# Fitting a helical minibinder to a tetratricopeptide repeat surface

A groove between helices rarely asks for one kind of chemistry. The target here, a tetratricopeptide repeat protein from Streptomyces, offers a binder greasy side chains, an exposed aromatic ring, a proline-bearing loop, and acids and bases scattered among them. Grease wants to be covered, charges want opposite partners, and a side chain that serves one neighbor can offend the next.

Target sequence: MAWIASERGDHYRLTGRHEEASAALRDCLSREPEDANSWAILGELHRLRGEYEEALRHLDHALSPSPDYGYAYAERARVYVALGRTEEARADLERSPTRDGS

Starting binder sequence: DNWEDVLNIVVAAYDDEKEVYRRLLEEDDEEEMRKIMEEAVETIRKKYEEKLEEVIKSMDEEDRERVREIFEDLMNYIAERLEKLIEEKVQ

Here is the predicted structure of the unmutated complex.
């Protein structure tokens, strides 16, 4: 099931196994291309590699079908910080838990 | 940057919740699941609330109040998400 692959990918990410995380997440997306969690985690992996424009594209893709996904907003805020785009980072942080919680 | 430190706390709390969520997926006993959830939510709150207050200490009061609101909304989200998982597994 796709959520199992997404969960495995997130576990690999949390334990520092970034190549294995990317592979598991892309496998999930091959079956469920709208899985917001997988897109957001791939975005974080791009951020960790310093690939900030790629990170933004992945996080935007996570948020398009799931505009209430607070985790993705928080991760996009981190990318904006890395780019020095402080106002955009603050806006995303303020959206992350307050719009989602309903 | 104070806002960057707030972001790091928020993301860390999301990461902690994801790990608890994964633990609950593997537990089948409702009473044990609720114990894990209640202890985890309290642990996450205690772990990050003190750090958050240190980070925002130098902000003006309006910004401090906004950050505290964000944190409370985050803690509510975390508790609600874990509780929903338990209810779905029990049902």
């Amino acid at each position: 099931m796709a959520w199992i692959a997404s969960e495995r990918g997130d576990h690999y990410r949390l334990t520092g196994r970034h190549e294995e995380a990317s592979a598991a997440l892309r496998d999930c997306l091959s079956r469920e291309p709208e899985d917001a969690n997988s897109w957001a985690i791939l975005g974080e992996l791009h951020r960790l590699r310093g690939e900030y424009e790629e990170a933004l594209r992945h996080l935007d893709h996570a948020l398009s079908p799931s505009p209430d996904y607070g985790y993705a907003y928080a991760e996009r805020a981190r990318v904006y910080v890395a780019l020095g785009r402080t106002e955009e980072a603050r806006a995303d942080l303020e959206r992350s838990p307050t719009r989602d919680g309903s | 940057d104070n806002w960057e430190d707030v972001l790091n706390i928020v993301v860390a709390a999301y990461d902690d919740e994801k790990e608890v969520y994964r633990r609950l997926l593997e537990e089948d006993d409702e009473e044990e699941m609720r114990k894990i959830m209640e202890e985890a939510v309290e642990t996450i709150r205690k772990k990050y609330e003190e750090k958050l207050e240190e980070v925002i200490k130098s902000m003006d009061e309006e910004d401090r109040e906004r950050v505290r609101e964000i944190f409370e909304d985050l803690m509510n989200y975390i508790a609600e998400r874990l509780e929903k998982l338990i209810e779905e597994k029990v049902q």

The binder is a 91-residue minibinder that meets the target through its helix 1 and helix 3. Each round makes one or more changes to the parent sequence, which is the best design so far. Everything described here, structures and outcomes alike, is calculated and still awaits a laboratory test.

## The two helices and their first contacts

In the starting model, helix 1 runs over the target's L93, A74 and Y71, with charged residues toward its far end. Helix 3 covers L93 from the other side and reaches the loop at P97.

Round 1 combines K18L on helix 1 with I70Y and D73V on helix 3. Predicted affinity is far lower, so the parent sequence stays. In the parent, K18 forms a salt bridge with the target's D10 and rests on Y71, though the target's R13 is a like charge nearby. I70 packs against L93, E94 and P97, and D73 against P97. The variant has no reliable modelled placement, so its new contacts cannot be read. One plausible factor is that leucine has no charge to offer D10, but the three changes cannot be separated.

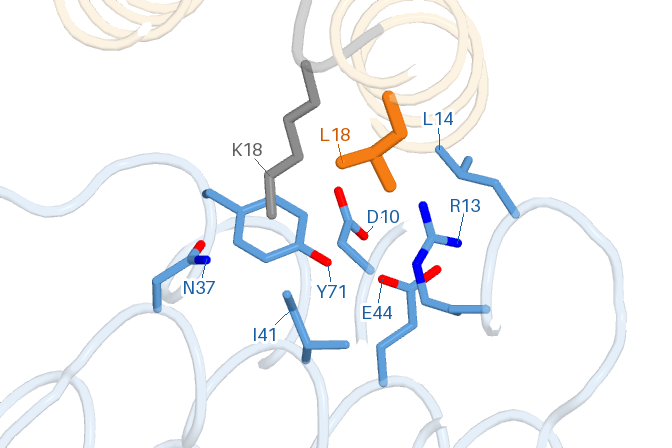
Close-up of K18L, with the old side chain gray, the new one orange, and the target's D10, R13, L14, N37, I41, E44 and Y71 blue. In every panel, a dashed line is a polar contact in that particular model; a bond that most other predictions lack is treated as absent in the text.

Round 2 changes W3E and Y14T on helix 1 and Y77N on helix 3. The variant ranks far worse, and the parent sequence is kept. The binder's W3 lies against the target's R90 and L93, while Y14 covers G70, Y71 and A74. Y77 has no lasting contact. Again the model gives no dependable pose. The loss of two large aromatic side chains from a partly greasy surface may contribute, although no single change can be blamed.

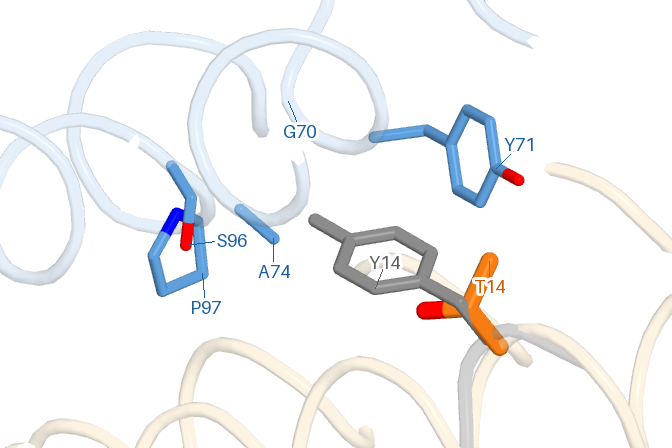
Close-up of Y14T, laid onto the parent's pose, with the target's G70, Y71, A74, S96 and P97.

Round 3 stays on helix 3 with D63E, R66Q and Y77F. Computed binding goes down by a large margin, and the parent sequence remains in place. Before the changes, R66 forms a salt bridge with the target's E94, D63 only grazes R90, and Y77 has no steady partner. Glutamine is neutral and cannot keep that salt bridge, but with no trustworthy pose and three changes at once, the cause stays open.

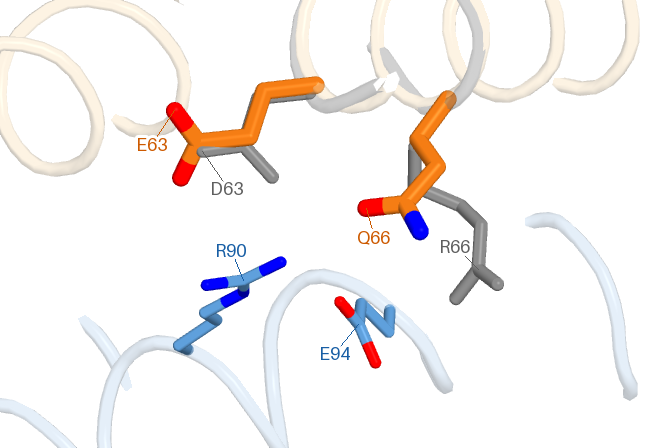
Close-up of R66Q and D63E, laid onto the parent's pose, with the target's R90 and E94.

Round 4 returns to helix 1 with Y14A, D15N and R22Q. The result is far inferior by the score, and nothing is carried forward. Y14 provides the packing on G70, Y71 and A74. D15 pairs with the target's R13 and packs on L14, despite sitting near the like-charged E44. R22 lightly touches E7 and H11. The variant's own contacts are unresolved. Alanine is much smaller than tyrosine and probably leaves part of that surface uncovered, but the other two changes may matter as well.

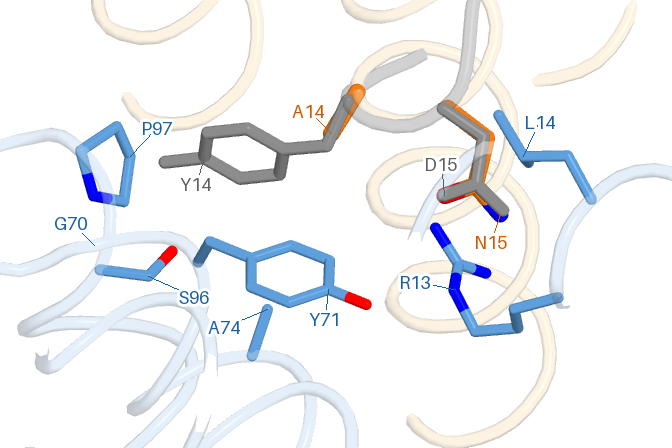
Close-up of Y14A and D15N, laid onto the parent's pose, with the target's R13, L14, G70, Y71, A74, S96 and P97.

Round 5 joins V10I and Y14S on helix 1 to R66D on helix 3. Predicted binding is greatly reduced, and the parent sequence is unchanged. V10 packs on L93, Y14 on G70, Y71 and A74, and R66 pairs with E94. The new arrangement cannot be modelled with confidence. Aspartate at 66 would bring an acid toward the target's acidic E94, a likely source of repulsion, though its share of the loss is unknown.

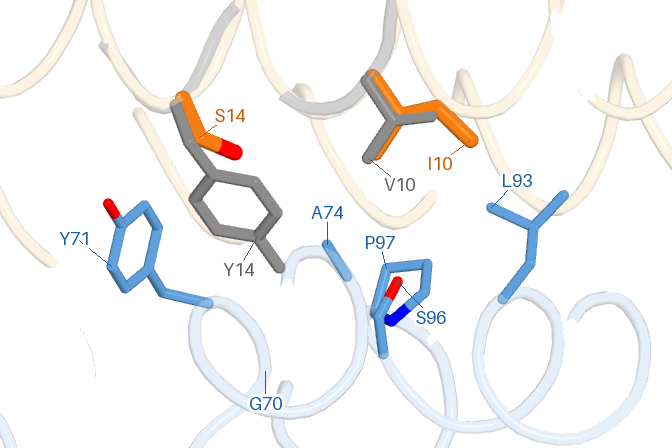
Close-up of Y14S and V10I, laid onto the parent's pose, with the target's G70, Y71, A74, L93, S96 and P97.

## Helix 3 beside the P97 loop

Round 6 makes one change, Y77S. Predicted affinity is higher, and S77 joins the parent sequence. Y77 makes no steady contact with the target, and the serine that replaces it merely brushes P97. So small a touch does not explain the improvement. What the round does show, because the change is alone, is that the model does not need the large aromatic ring here.

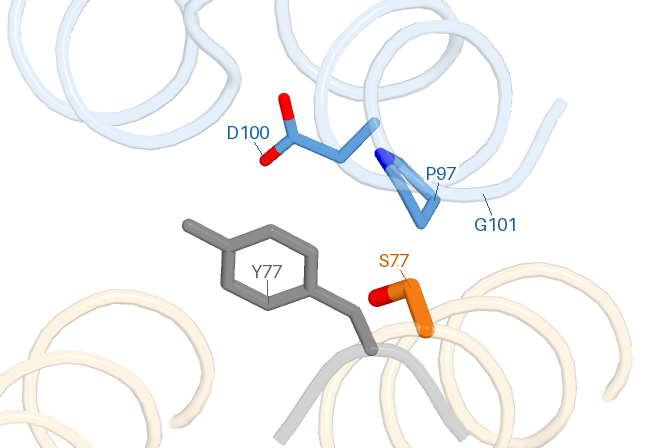
Close-up of Y77S, with the target's P97, D100 and G101.

## The opening turns of helix 1

Round 7 tests L7A by itself. The variant ranks better and becomes the new parent sequence. L7 packs on the target's A77, R78 and L93, whereas A7 keeps only L93. Elsewhere, Y14 gains a hydrogen bond to S96, and D63 gives up a salt bridge with R90. Contact is lost at the changed position, yet the prediction improves. Perhaps the smaller side chain relieves crowding and lets the helix sit better.

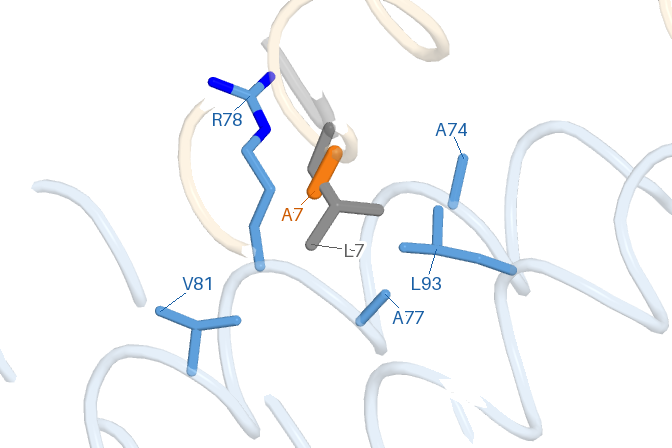
Close-up of L7A, with the target's A74, A77, R78, V81 and L93.

Round 8 changes N8D, one residue along. Predicted binding is essentially unchanged, so N8 stays. The asparagine makes a hydrogen bond to the target's R78, and the aspartate turns this into a salt bridge, as its negative charge allows. At the same time, the hydrogen bond from Y14 to S96 disappears. The gain and the loss may roughly cancel.

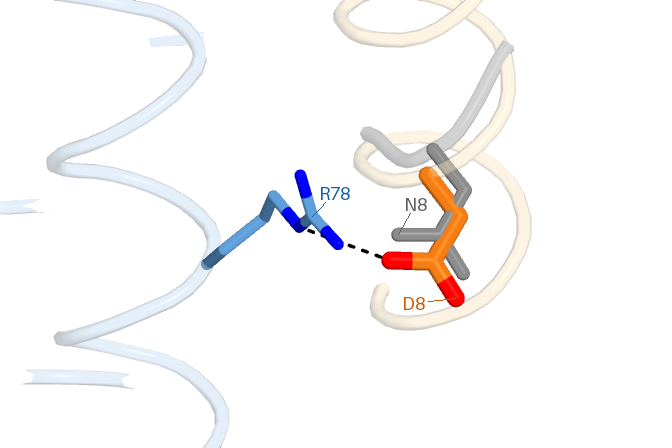
Close-up of N8D, with the target's R78.

Round 9 moves to the far end of helix 1 with L25F. The two designs rank about level, and the parent sequence keeps its leucine. In this pair of models, neither side chain holds a steady contact with the target, which fits the flat result. Added aromatic bulk seems to do little where it has nothing firm to cover.

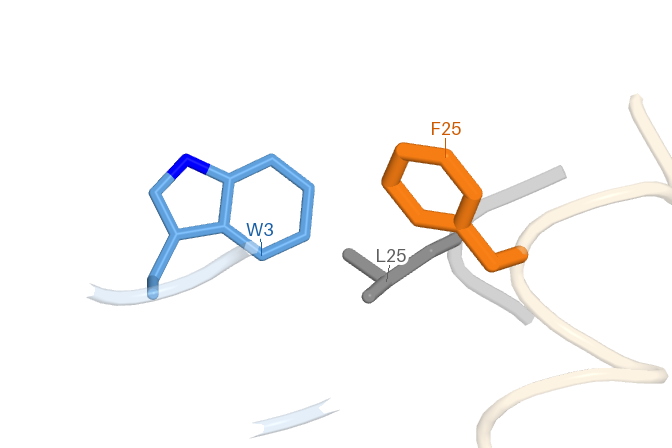
Close-up of L25F, with the target's W3.

## A support position and the edge of the site

Round 10 is L74A on helix 3. Computed binding goes down sharply, and L74 is retained. The leucine only skims P97, and the alanine has no steady contact at all, so the direct loss is small. The whole pose shifts, however. The binder's W3 no longer packs on L93, and Y14 loses its hydrogen bonds to both the side chain and the backbone of S96. Leucine's larger greasy side chain may therefore help hold the binder in place rather than grip the target itself.

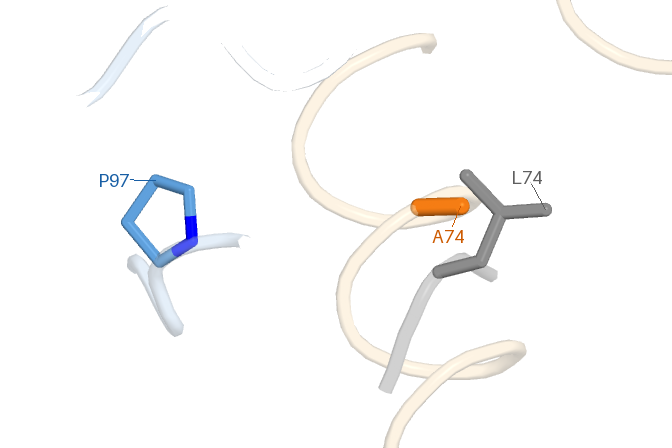
Close-up of L74A, with the target's P97.

Round 11 tries D1E at the loop that leads into helix 1. The score barely moves, and D1 remains. The aspartate makes faint contact with the target's V81 and T86, and the glutamate makes none that lasts. Since both residues are acidic and the original touch is weak, a flat outcome is unsurprising.

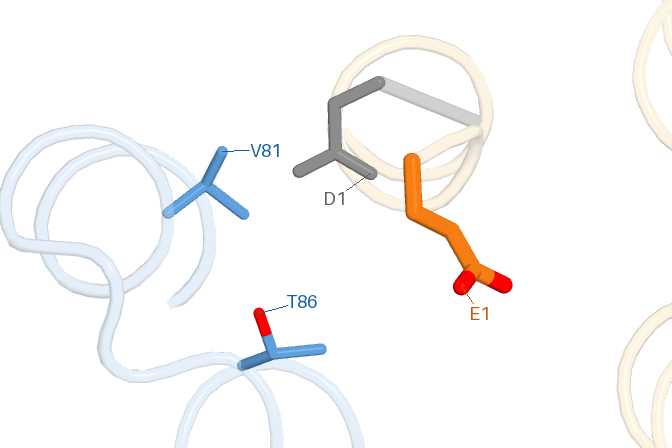
Close-up of D1E, with the target's V81 and T86.

## The charged stretch around R90 and E94

Round 12 brings together Y21K on helix 1 with R66L and K84R on helix 3. The variant is superior by the score, and all three changes enter the parent sequence. R66 pairs with the target's E94 but also sits near R90, a like charge. L66 instead packs against both residues. Position 21 has no steady contact before or after, and R84 only skims the target's R99. The binder's V6 now packs on L93, and D63 regains its salt bridge with R90. Removing a positive charge from beside R90 may help, but no round isolates R66L from its two companions.

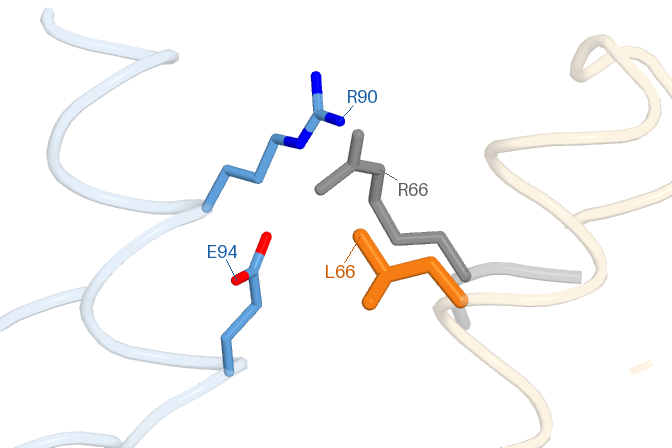
Close-up of R66L, with the target's R90 and E94.

## Testing the greasy core and its polar flank

Round 13 makes the changes K18L, L25P and L74E. Predicted affinity is lower, and the parent sequence holds. L18 still packs on D10 but loses the salt bridge to it and the contact with Y71. P25 drops the packing that L25 has on the target's W3 in this parent model. E74 gains a hydrogen bond to S96 and packs on S96 and P97, yet V6 loses L93 and I70 loses P97. The missing charge opposite D10 is one likely cost, shared with the other changes in an unknown proportion.

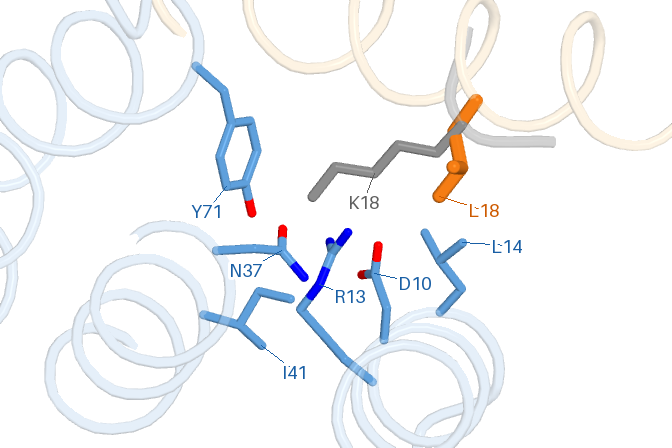
Close-up of K18L, with the target's D10, R13, L14, N37, I41 and Y71.

Round 14 gathers three changes on helix 1: E4D, V6M and A7I. The variant ranks far worse and is set aside. D4 still packs on V81, and M6 still packs on L93. I7 even adds A77 and R78 to the L93 contact that A7 already has. Farther away, the binder's W3 loses T86, L66 loses E94, and E80 loses its salt bridge with R99. D15 comes near the like-charged E75, while the binder's R81 gains a salt bridge with D100. The bulk of isoleucine may disturb the fit, although the three changes are not separated.

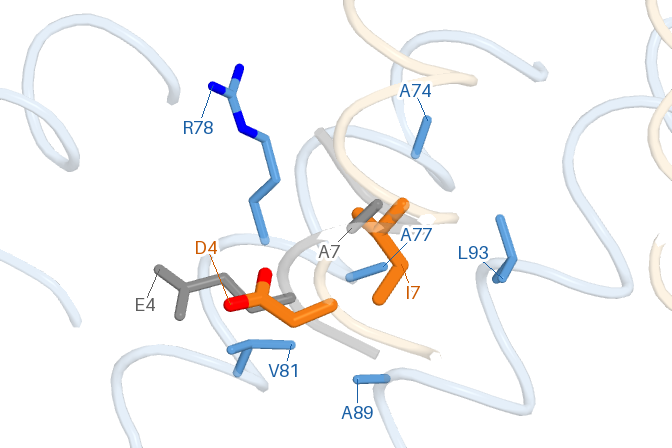
Close-up of A7I and E4D, with the target's A74, A77, R78, V81, A89 and L93.

Round 15 pairs V10S and Y14H on helix 1 with V67A on helix 3. Predicted binding is strongly reduced, and the parent sequence stands. V10 packs on L93, but S10 only grazes A74, L93 and S96. H14 keeps G70, Y71 and a hydrogen bond to S96, while losing A74 and the hydrogen bond to the S96 backbone. Position 67 has no steady contact either way. I70 also loses P97. New contacts appear from K18 to N37, R22 to D10 and S77 to P97, without rescuing the score. More polar side chains at 10 and 14 probably cover the greasy surface less well.

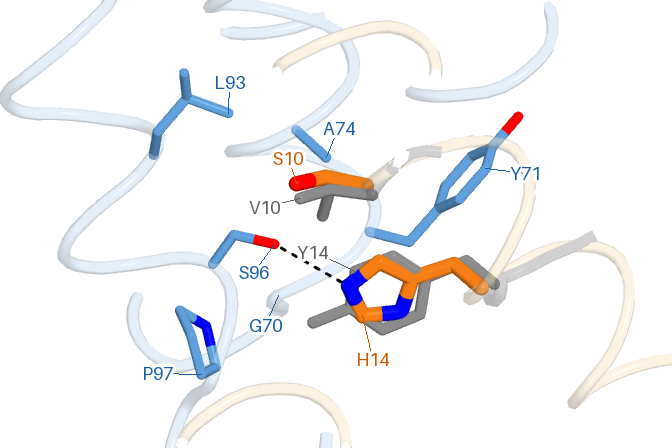
Close-up of Y14H and V10S, with the target's G70, Y71, A74, L93, S96 and P97.

## The first residue and an outward-facing acid

Round 16 revisits the first residue with D1N. Its rank is about the same, and D1 is kept. The aspartate brushes V81 and T86, and the asparagine brushes V81 alone. With contact this slight, losing the negative charge appears to matter little.

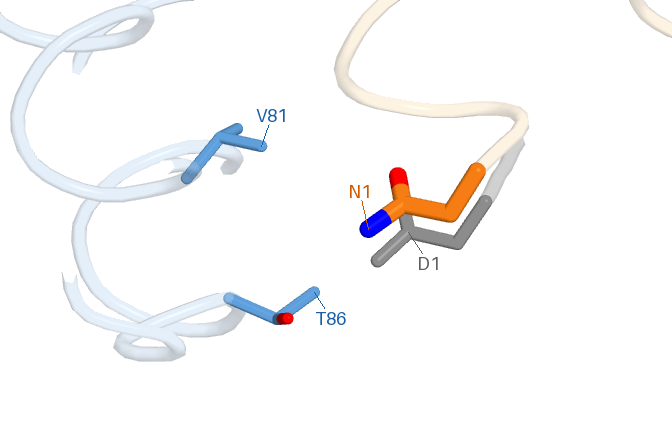
Close-up of D1N, with the target's V81 and T86.

Round 17 changes E17H in helix 1. The variant is far inferior by the score, and E17 stays. Neither residue has a steady target contact. The one contact lost is V6 on L93, which seems too little to account for so large a drop, so the contacts leave this result unexplained.

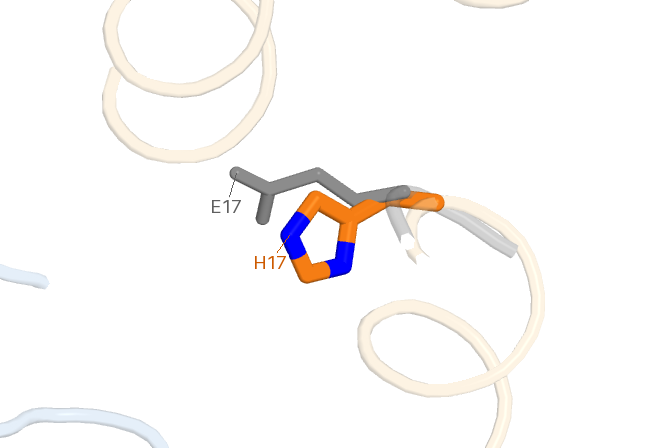
Close-up of E17H, where no target residue is close enough to be drawn.

The best design overall is therefore the parent sequence that emerges from round 12. It carries L7A, Y21K, R66L, Y77S and K84R, and it ranks far better than the starting binder, with a confidently predicted interface.

Final binder sequence: DNWEDVANIVVAAYDDEKEVKRRLLEEDDEEEMRKIMEEAVETIRKKYEEKLEEVIKSMDEEDRELVREIFEDLMNSIAERLERLIEEKVQ

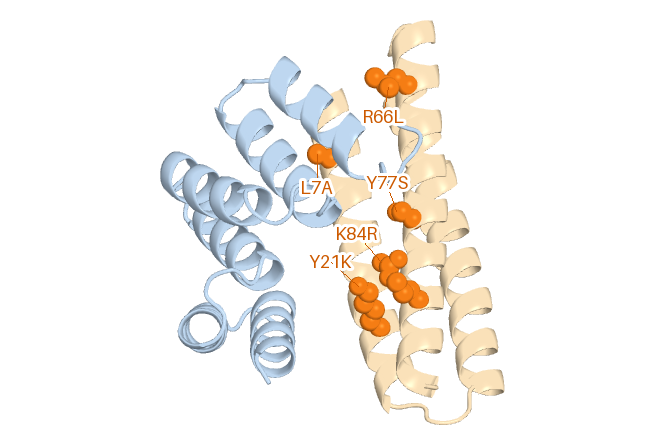
The whole final complex, with the target pale blue, the binder pale orange, and the side chains that differ from the start shown as orange spheres.

## What this target wants from a binder

The predictions favor a greasy and aromatic face on helix 1. W3 and V10 cover the target's L93, and Y14 spans G70, Y71 and A74 while hydrogen bonding to S96. Every replacement tried at these three positions belongs to a round that ranks far worse, but always alongside other changes, so the case for keeping them is strong in pattern and not proven singly.

Position 7 favors a small side chain: alanine beats leucine in a clean comparison, and isoleucine appears only in a losing combination. Along the polar flank, a positive charge at 18 suits D10 and a negative charge at 15 suits R13, again with evidence from combined changes only.

On helix 3, I70 covers L93, E94 and P97. Leucine at 66 looks suitable between R90 and E94, though its benefit is shared with two other changes. L74 deserves protection despite its faint contact, since alanine alone is very costly. Serine is preferred over tyrosine at 77.

The predictions advise against trimming Y14, adding bulk at 7, or assuming that a residue without contacts is free to change, as E17H shows. Positions 1 and 8 tolerate the close substitutes tried, and 25 accepts phenylalanine, so they offer little to gain from those swaps.